# Single edits to a nanobody against a clostridial CxxC motif-containing protein

A glutamine sits on a helix of the target, a CxxC motif-containing protein from Clostridia, and forms one side of the site examined here. A strand and its flanking loops form the other. The binder was a nanobody (VHH) of 121 residues. All structures and effects were computed, and none was measured in an experiment.

Target sequence (possibly one domain of the protein): MIEKKTIICIGCPKGCSIKISHDGGSIQDISGYTCKKGLEYAQNELISPKRILTSTIKIKNGDPPLLPVKTKDAISKGKIFDCMKEICKIELQAPVALGTIVKSNIGGTGVDLVATNNISVKYAQLV

Starting nanobody: QVQLVESGGGLVQAGGSLRLSCAASGFTSGIINMAWYRQAPGKEREWVAAIGVYAGALRYADSVKGRFTISRDNAKNTVYLQMNSLKPEDTAVYYCNVLIPLRGGRSALYWGQGTQVTVSA

Predicted structure:
Amino acid sequence: MIEKKTIICIGCPKGCSIKISHDGGSIQDISGYTCKKGLEYAQNELISPKRILTSTIKIKNGDPPLLPVKTKDAISKGKIFDCMKEICKIELQAPVALGTIVKSNIGGTGVDLVATNNISVKYAQLV
Amino acid sequence: QVQLVESGGGLVQAGGSLRLSCAASGFTSGIINMAWYRQAPGKEREWVAAIGVYAGALRYADSVKGRFTISRDNAKNTVYLQMNSLKPEDTAVYYCNVLIPLRGGRSALYWGQGTQVTVSA
């Protein structure tokens, strides 16, 4: 059964009105996009929305005392809340290297949470 | 000229496996969507599986979930359908299609010629 849907793209500033004809999970026609990001957005919202999750965690003795993190790959939009609950409980000790696996299998997604920057140890200046 | 060539069909006993391939050529653009359909004798053609602009954008018809797996090799513009635990009701001509972007934010859909899959009891 061919179904038609209109999606407003929020993946870029233009806000394109994208028209999709689909048969179950298969896109049969698509129009009104202006870039590749618009195509990806339309497909994600139609089939299976997934997102890279980015956040920060606390770092003891870090400079700065926050570590930016991301999921190594896109995760299901429906799992984001569970992942954020786990992330809120995490605290690491400086130093932390870029790419360190902060938590494996975050939120039961099968995807690792990794550090996106180096965090050095904070030093107090001697008097 | 856009061409789609399906292969890998054949005769297999129930419970067996087959892997279908669909090679797309004749265009220089990217691919919006590739899909497998099937048509059994006396029935309308039905959607089976689809893969979108990225490898994680997969969808399956309920009748094949857990048994069939779609995948894609972007370097070869080729889509695969791994069919496991085959049943006689999976007997059909299997077609692939490809949706290609066109200028002006439009698209075009192309179909292959099909490959026969026969599953005996």

Numbering runs sequentially along each chain and follows no antibody scheme. Each round made one edit to the working design, the best nanobody so far, and was judged against it.

(1) The first round tried L109F in CDR3, where the leucine only grazed target Q28. The edit was predicted to be very harmful and was discarded. The variant could not be placed on the target with confidence, so its contacts offered no explanation. A rigid aromatic ring may have been too bulky for this position.

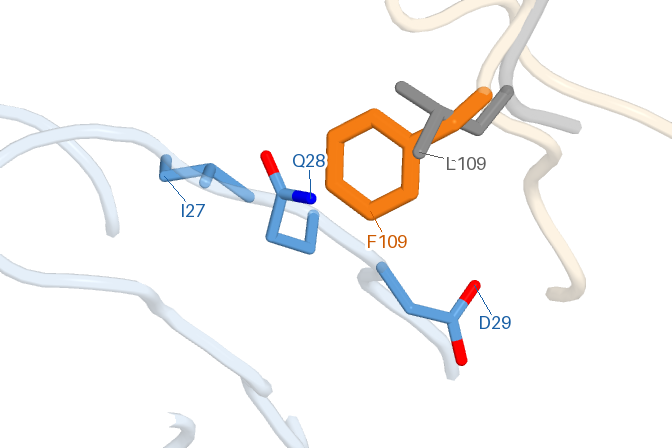
L109F, with the variant laid onto the earlier design's pose near target I27, Q28 and D29, showing the old side chain in gray, the new one in orange and target residues in blue. In every panel, a dashed line is a polar contact in that particular model; the description keeps to bonds found in a majority of the models.

(2) A35D replaced a CDR1 alanine that lay just within reach of target S26. It was expected to hurt and was not kept. The aspartate and binder Y37 both packed against S26 and hydrogen-bonded to it, but binder N33 lost its hold on target S26 and I27. The new bonds perhaps failed to repay that loss and the cost of shielding a charge from water.

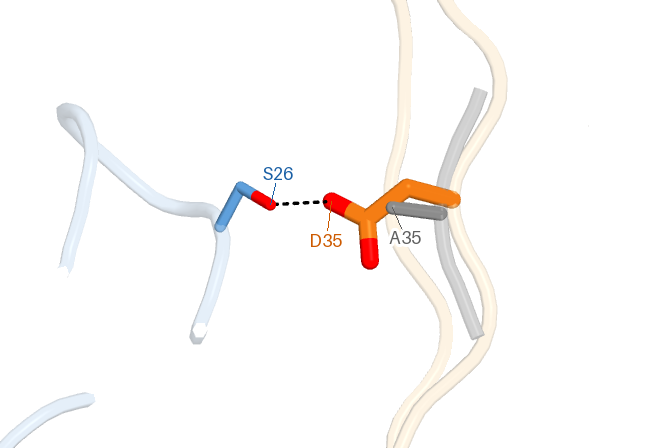
A35D beside target S26.

(3) S107R changed a CDR3 serine that hydrogen-bonded to target D29 and to the backbone of I30. The edit was expected to hurt badly and was dropped. No reliable pose emerged. Although arginine can pair with aspartate, its long side chain probably could not reproduce the serine's short-range bonds to the strand.

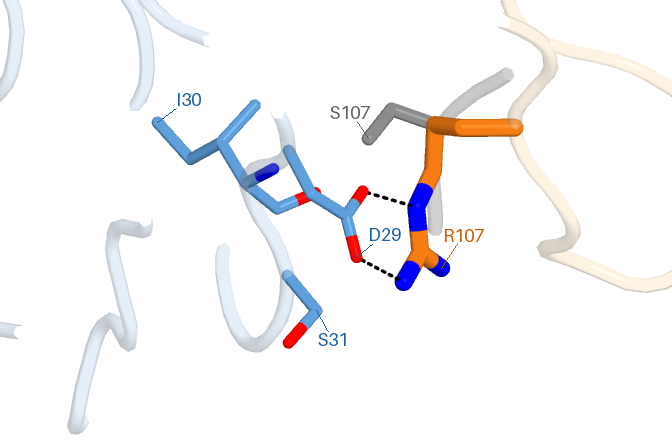
S107R with target D29, I30 and S31.

(4) A57I enlarged a CDR2 alanine that rested on target Q43. It was predicted to be harmless, with no real gain, and alanine stayed. The isoleucine also reached target N44 and I47, while binder A55 picked up contacts with Q43. Covering more of the helix from this position apparently added little.

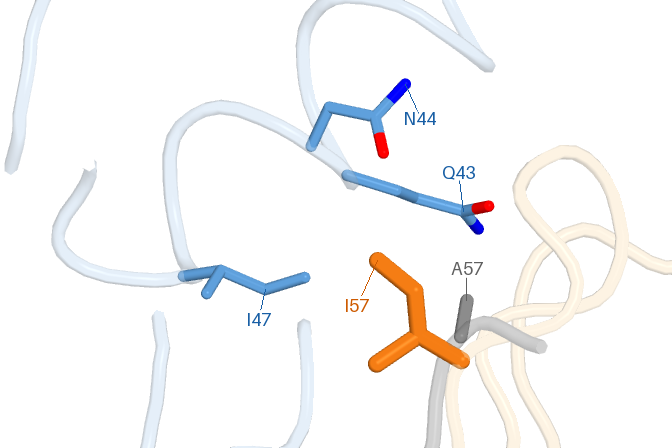
A57I with target Q43, N44 and I47.

(5) V53K altered a CDR2 valine that packed against target E40 and hydrogen-bonded through its backbone to Q43. The edit was predicted to be harmful and was set aside. The lysine formed no salt bridge with E40 and merely brushed Q43. A long, charged side chain may have disturbed the way the loop sat on the helix.

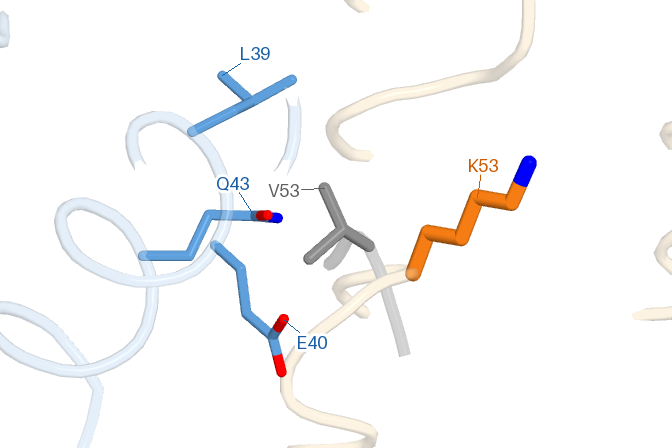
V53K with target L39, E40 and Q43.

(6) N33Q lengthened a CDR1 asparagine that hydrogen-bonded to target S26 and lay against I27. It was expected to help, and the variant became the working design. The glutamine kept those contacts, packed on S26 and added a hydrogen bond to the I27 backbone, although binder L99 drew away from target Q28 and D29. The extra methylene probably let the side chain fit this loop more closely.

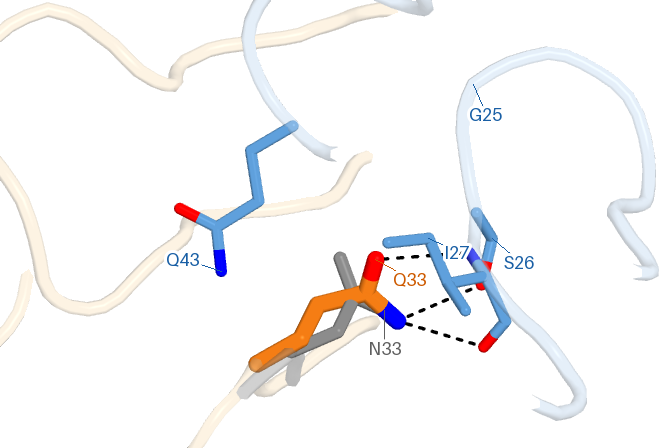
N33Q with target G25, S26, I27 and Q43.

(7) G52Y placed a side chain on a CDR2 glycine that had scarcely met target Q43. The edit was predicted to be helpful and joined N33Q in the working design. The tyrosine lay against target Q43 and I47 and hydrogen-bonded to the G25 backbone. The hydrogen bond to target S26 passed from binder Q33 to binder Y37. The ring seemed to fill space that glycine had left empty between helix and loop.

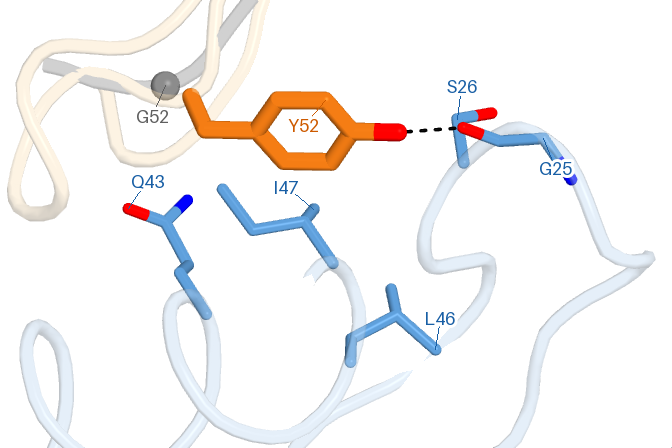
G52Y with target G25, S26, Q43, L46 and I47.

(8) Y52W exchanged that tyrosine, which linked target G25 with Q43 and I47, for a larger aromatic residue. This was expected to hurt, so tyrosine remained. The tryptophan preserved those contacts and added packing on target G25, I27 and L46. The contacts therefore did not explain the result, though the indole may have crowded the space.

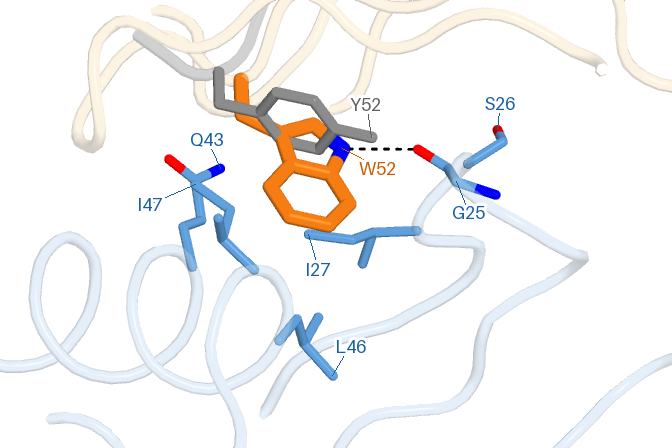
Y52W with target G25, S26, I27, Q43, L46 and I47.

(9) V53A trimmed the CDR2 valine, which by now made only glancing contact with target Q43. The prediction was that it would be harmless but no improvement, and valine was retained. Alanine touched Q43 just as lightly. In this version of the loop the side chain seemed to contribute little, even though lysine had been disfavored earlier.

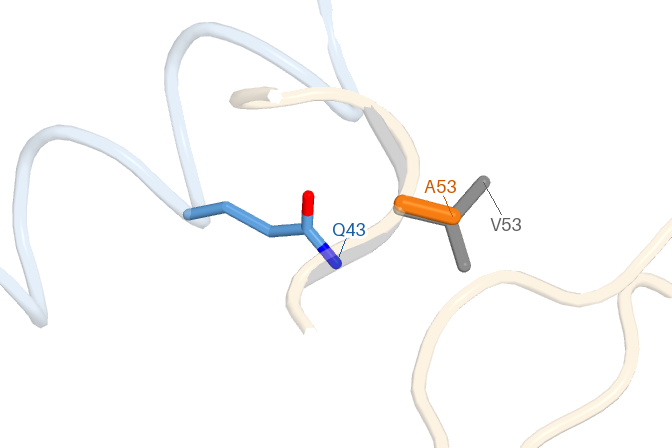
V53A beside target Q43.

(10) Y52L put an aliphatic residue in place of the tyrosine that bonded to target G25 and covered Q43 and I47. It was predicted to be harmless, offering no advantage, and was not adopted. The leucine packed only on Q43, while binder R59 took over the bond to the G25 backbone. Together with glycine and tryptophan, this suggested that moderate bulk against Q43 mattered more than aromatic character.

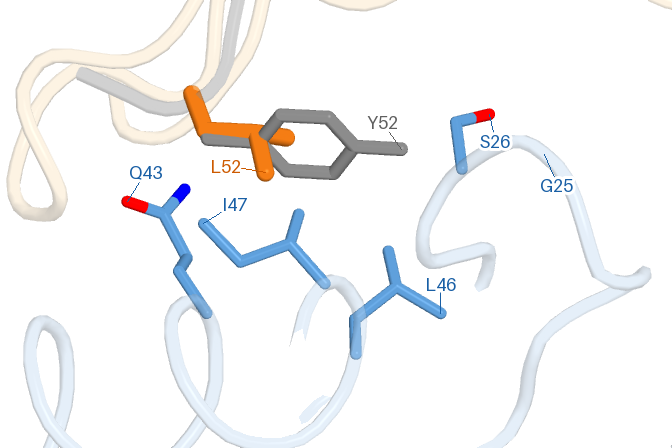
Y52L with target G25, S26, Q43, L46 and I47.

(11) Y54K replaced a CDR2 tyrosine that now lay across target K36, L39 and E40, with its backbone bonded to Q43. The edit was expected to hurt and was rejected. The lysine hardly reached E40, and neighboring binder A55 also lost its contacts with Q43. The broad ring had probably held the loop against the helix in a way that a flexible, charged chain could not.

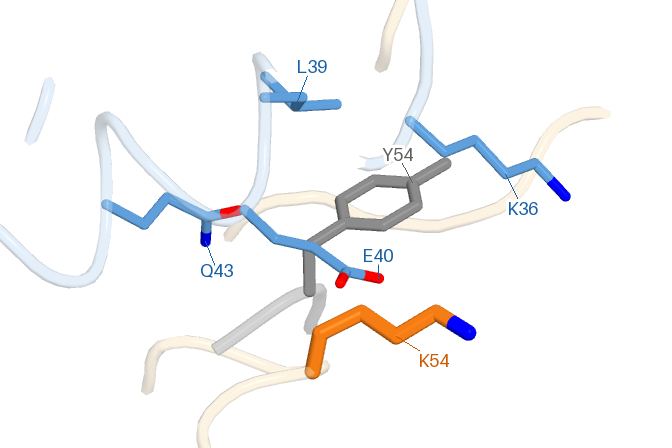
Y54K with target K36, L39, E40 and Q43.

(12) Q33I removed the CDR1 amide that packed on target S26 and I27 and bonded to the I27 backbone. It was predicted to be harmless, without benefit, and glutamine stayed. The isoleucine packed on I27 alone, and binder Y52 now touched I27 too. Nonpolar contact apparently made up for the missing hydrogen bond.

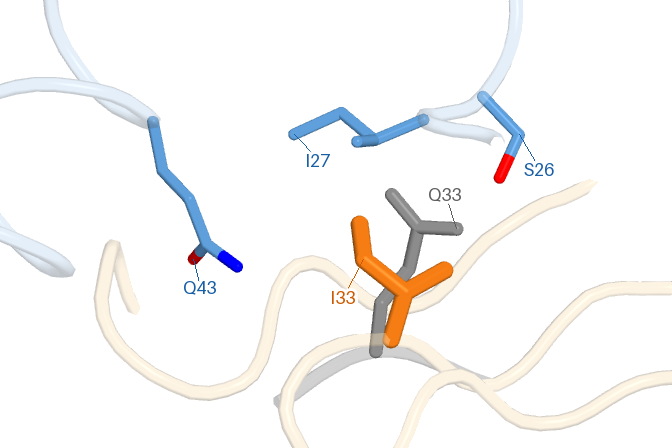
Q33I with target S26, I27 and Q43.

(13) A55L enlarged a CDR2 alanine that lay against target Q43 and bonded to it through the backbone. It was expected neither to help nor to hurt, and was not carried forward. The leucine kept these contacts and extended to target N44 and I47. As at position 57, this stretch of the helix seemed to accept extra bulk without rewarding it.

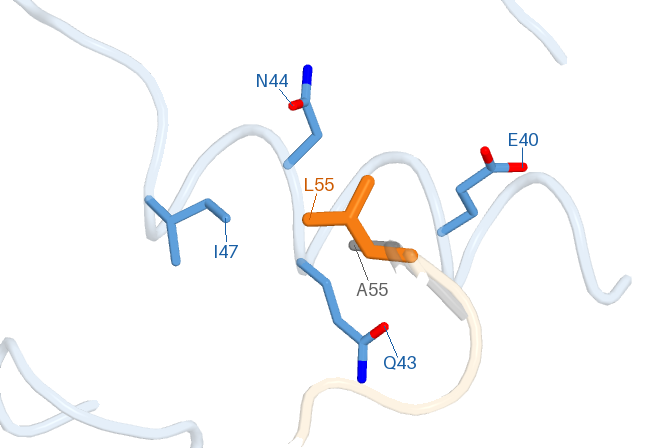
A55L with target E40, Q43, N44 and I47.

(14) S107K returned to the CDR3 serine, which now hydrogen-bonded to target D29 and held I30 by packing and by side-chain and backbone hydrogen bonds. The edit was predicted to be harmful and was discarded. The lysine still bonded to the I30 backbone and packed on target I30 and Y33, but the D29 bond and the backbone pairing with I30 were gone. Binder G105 and R106 also lost their backbone bonds to target G32 and Y33, suggesting that the long side chain had pried CDR3 from the strand.

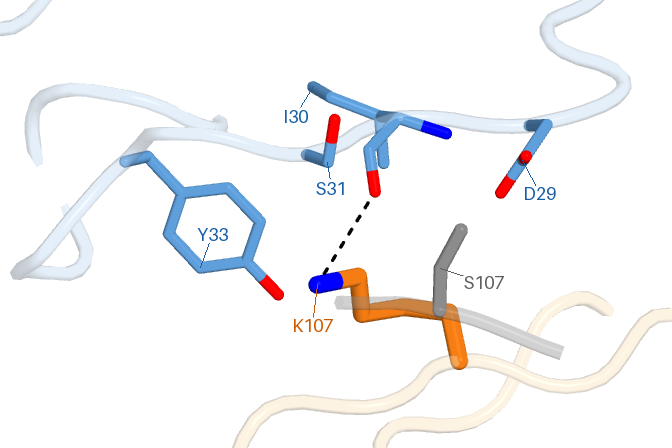
S107K with target D29, I30, S31 and Y33.

(15) Q33L again replaced the glutamine that rested on target S26 and I27 and bonded to the I27 backbone. It proved harmless in the prediction, but no better, and the working design stood. The leucine packed on both residues without a hydrogen bond. Glutamine, isoleucine and leucine are all larger than asparagine, so size may have counted for more than polarity here.

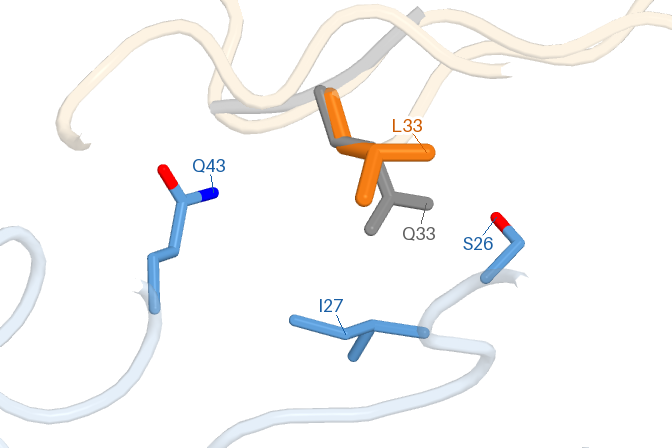
Q33L with target S26, I27 and Q43.

(16) S107A removed only the hydroxyl from the serine that engaged target D29 and I30. It was expected to hurt, and serine was kept. The alanine preserved the backbone pairing with I30 but lost the side-chain hydrogen bonds and packing. Smallness alone thus seemed insufficient: the position appeared to need a short side chain that could also hydrogen-bond.

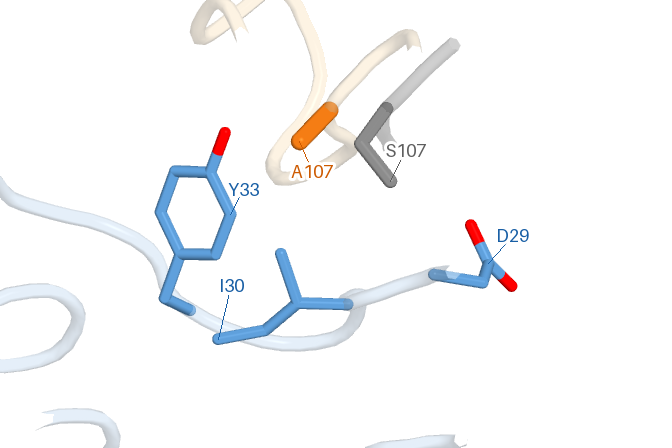
S107A with target D29, I30 and Y33.

(17) G105D added a charge to a CDR3 glycine whose backbone paired with that of target G32. The edit was predicted to be harmless, with nothing gained, and glycine remained. The aspartate kept the pairing and packed against G32. Because the bond ran through the main chain, it probably depended little on the side chain.

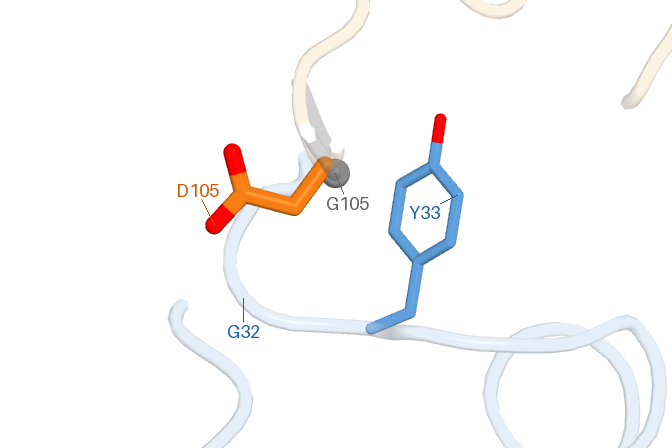
G105D with target G32 and Y33.

(18) G105Y put an aromatic ring on the same glycine, still paired with target G32. It was expected to make little difference and was not taken up. The backbone bond survived, and the ring lay against target Y33 and T34. The position seemed open enough to accept very different side chains without profiting from them.

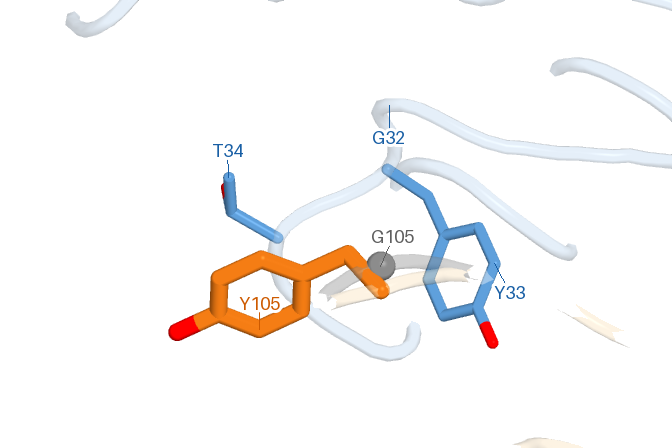
G105Y with target G32, Y33 and T34.

The best design overall was N33Q+G52Y. It was predicted to be far better than the starting nanobody, although confidence in its modelled interface was only moderate and real binding remained untested.

Final nanobody: QVQLVESGGGLVQAGGSLRLSCAASGFTSGIIQMAWYRQAPGKEREWVAAIYVYAGALRYADSVKGRFTISRDNAKNTVYLQMNSLKPEDTAVYYCNVLIPLRGGRSALYWGQGTQVTVSA

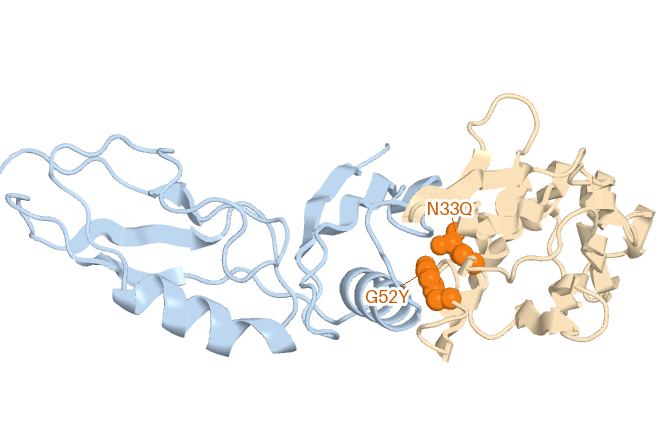
The final complex, with the target in pale blue, the binder in pale orange and the side chains changed by N33Q+G52Y as orange spheres.

The predictions favored a binder that held the target's helix, loop and strand together. On the helix, they favored Y54 over lysine across target K36, L39 and E40, and tyrosine or leucine at binder position 52 against target Q43, where glycine seemed too small and tryptophan too large. On the loop at target S26 and I27, glutamine was preferred to asparagine at binder position 33, and isoleucine or leucine later served about as well. On the strand, they favored serine at binder position 107, with its hydroxyl bonded to target D29 and I30 and the CDR3 backbone paired alongside.

Larger side chains at binder positions 55, 57 and 105 were tolerated but brought no predicted gain, so additional contacts alone were a poor guide. The predictions argued against aspartate at position 35, phenylalanine at 109 and alanine at 107. They also disfavored lysine at 53, 54 and 107 and arginine at 107, despite the nearby acidic target residues E40 and D29.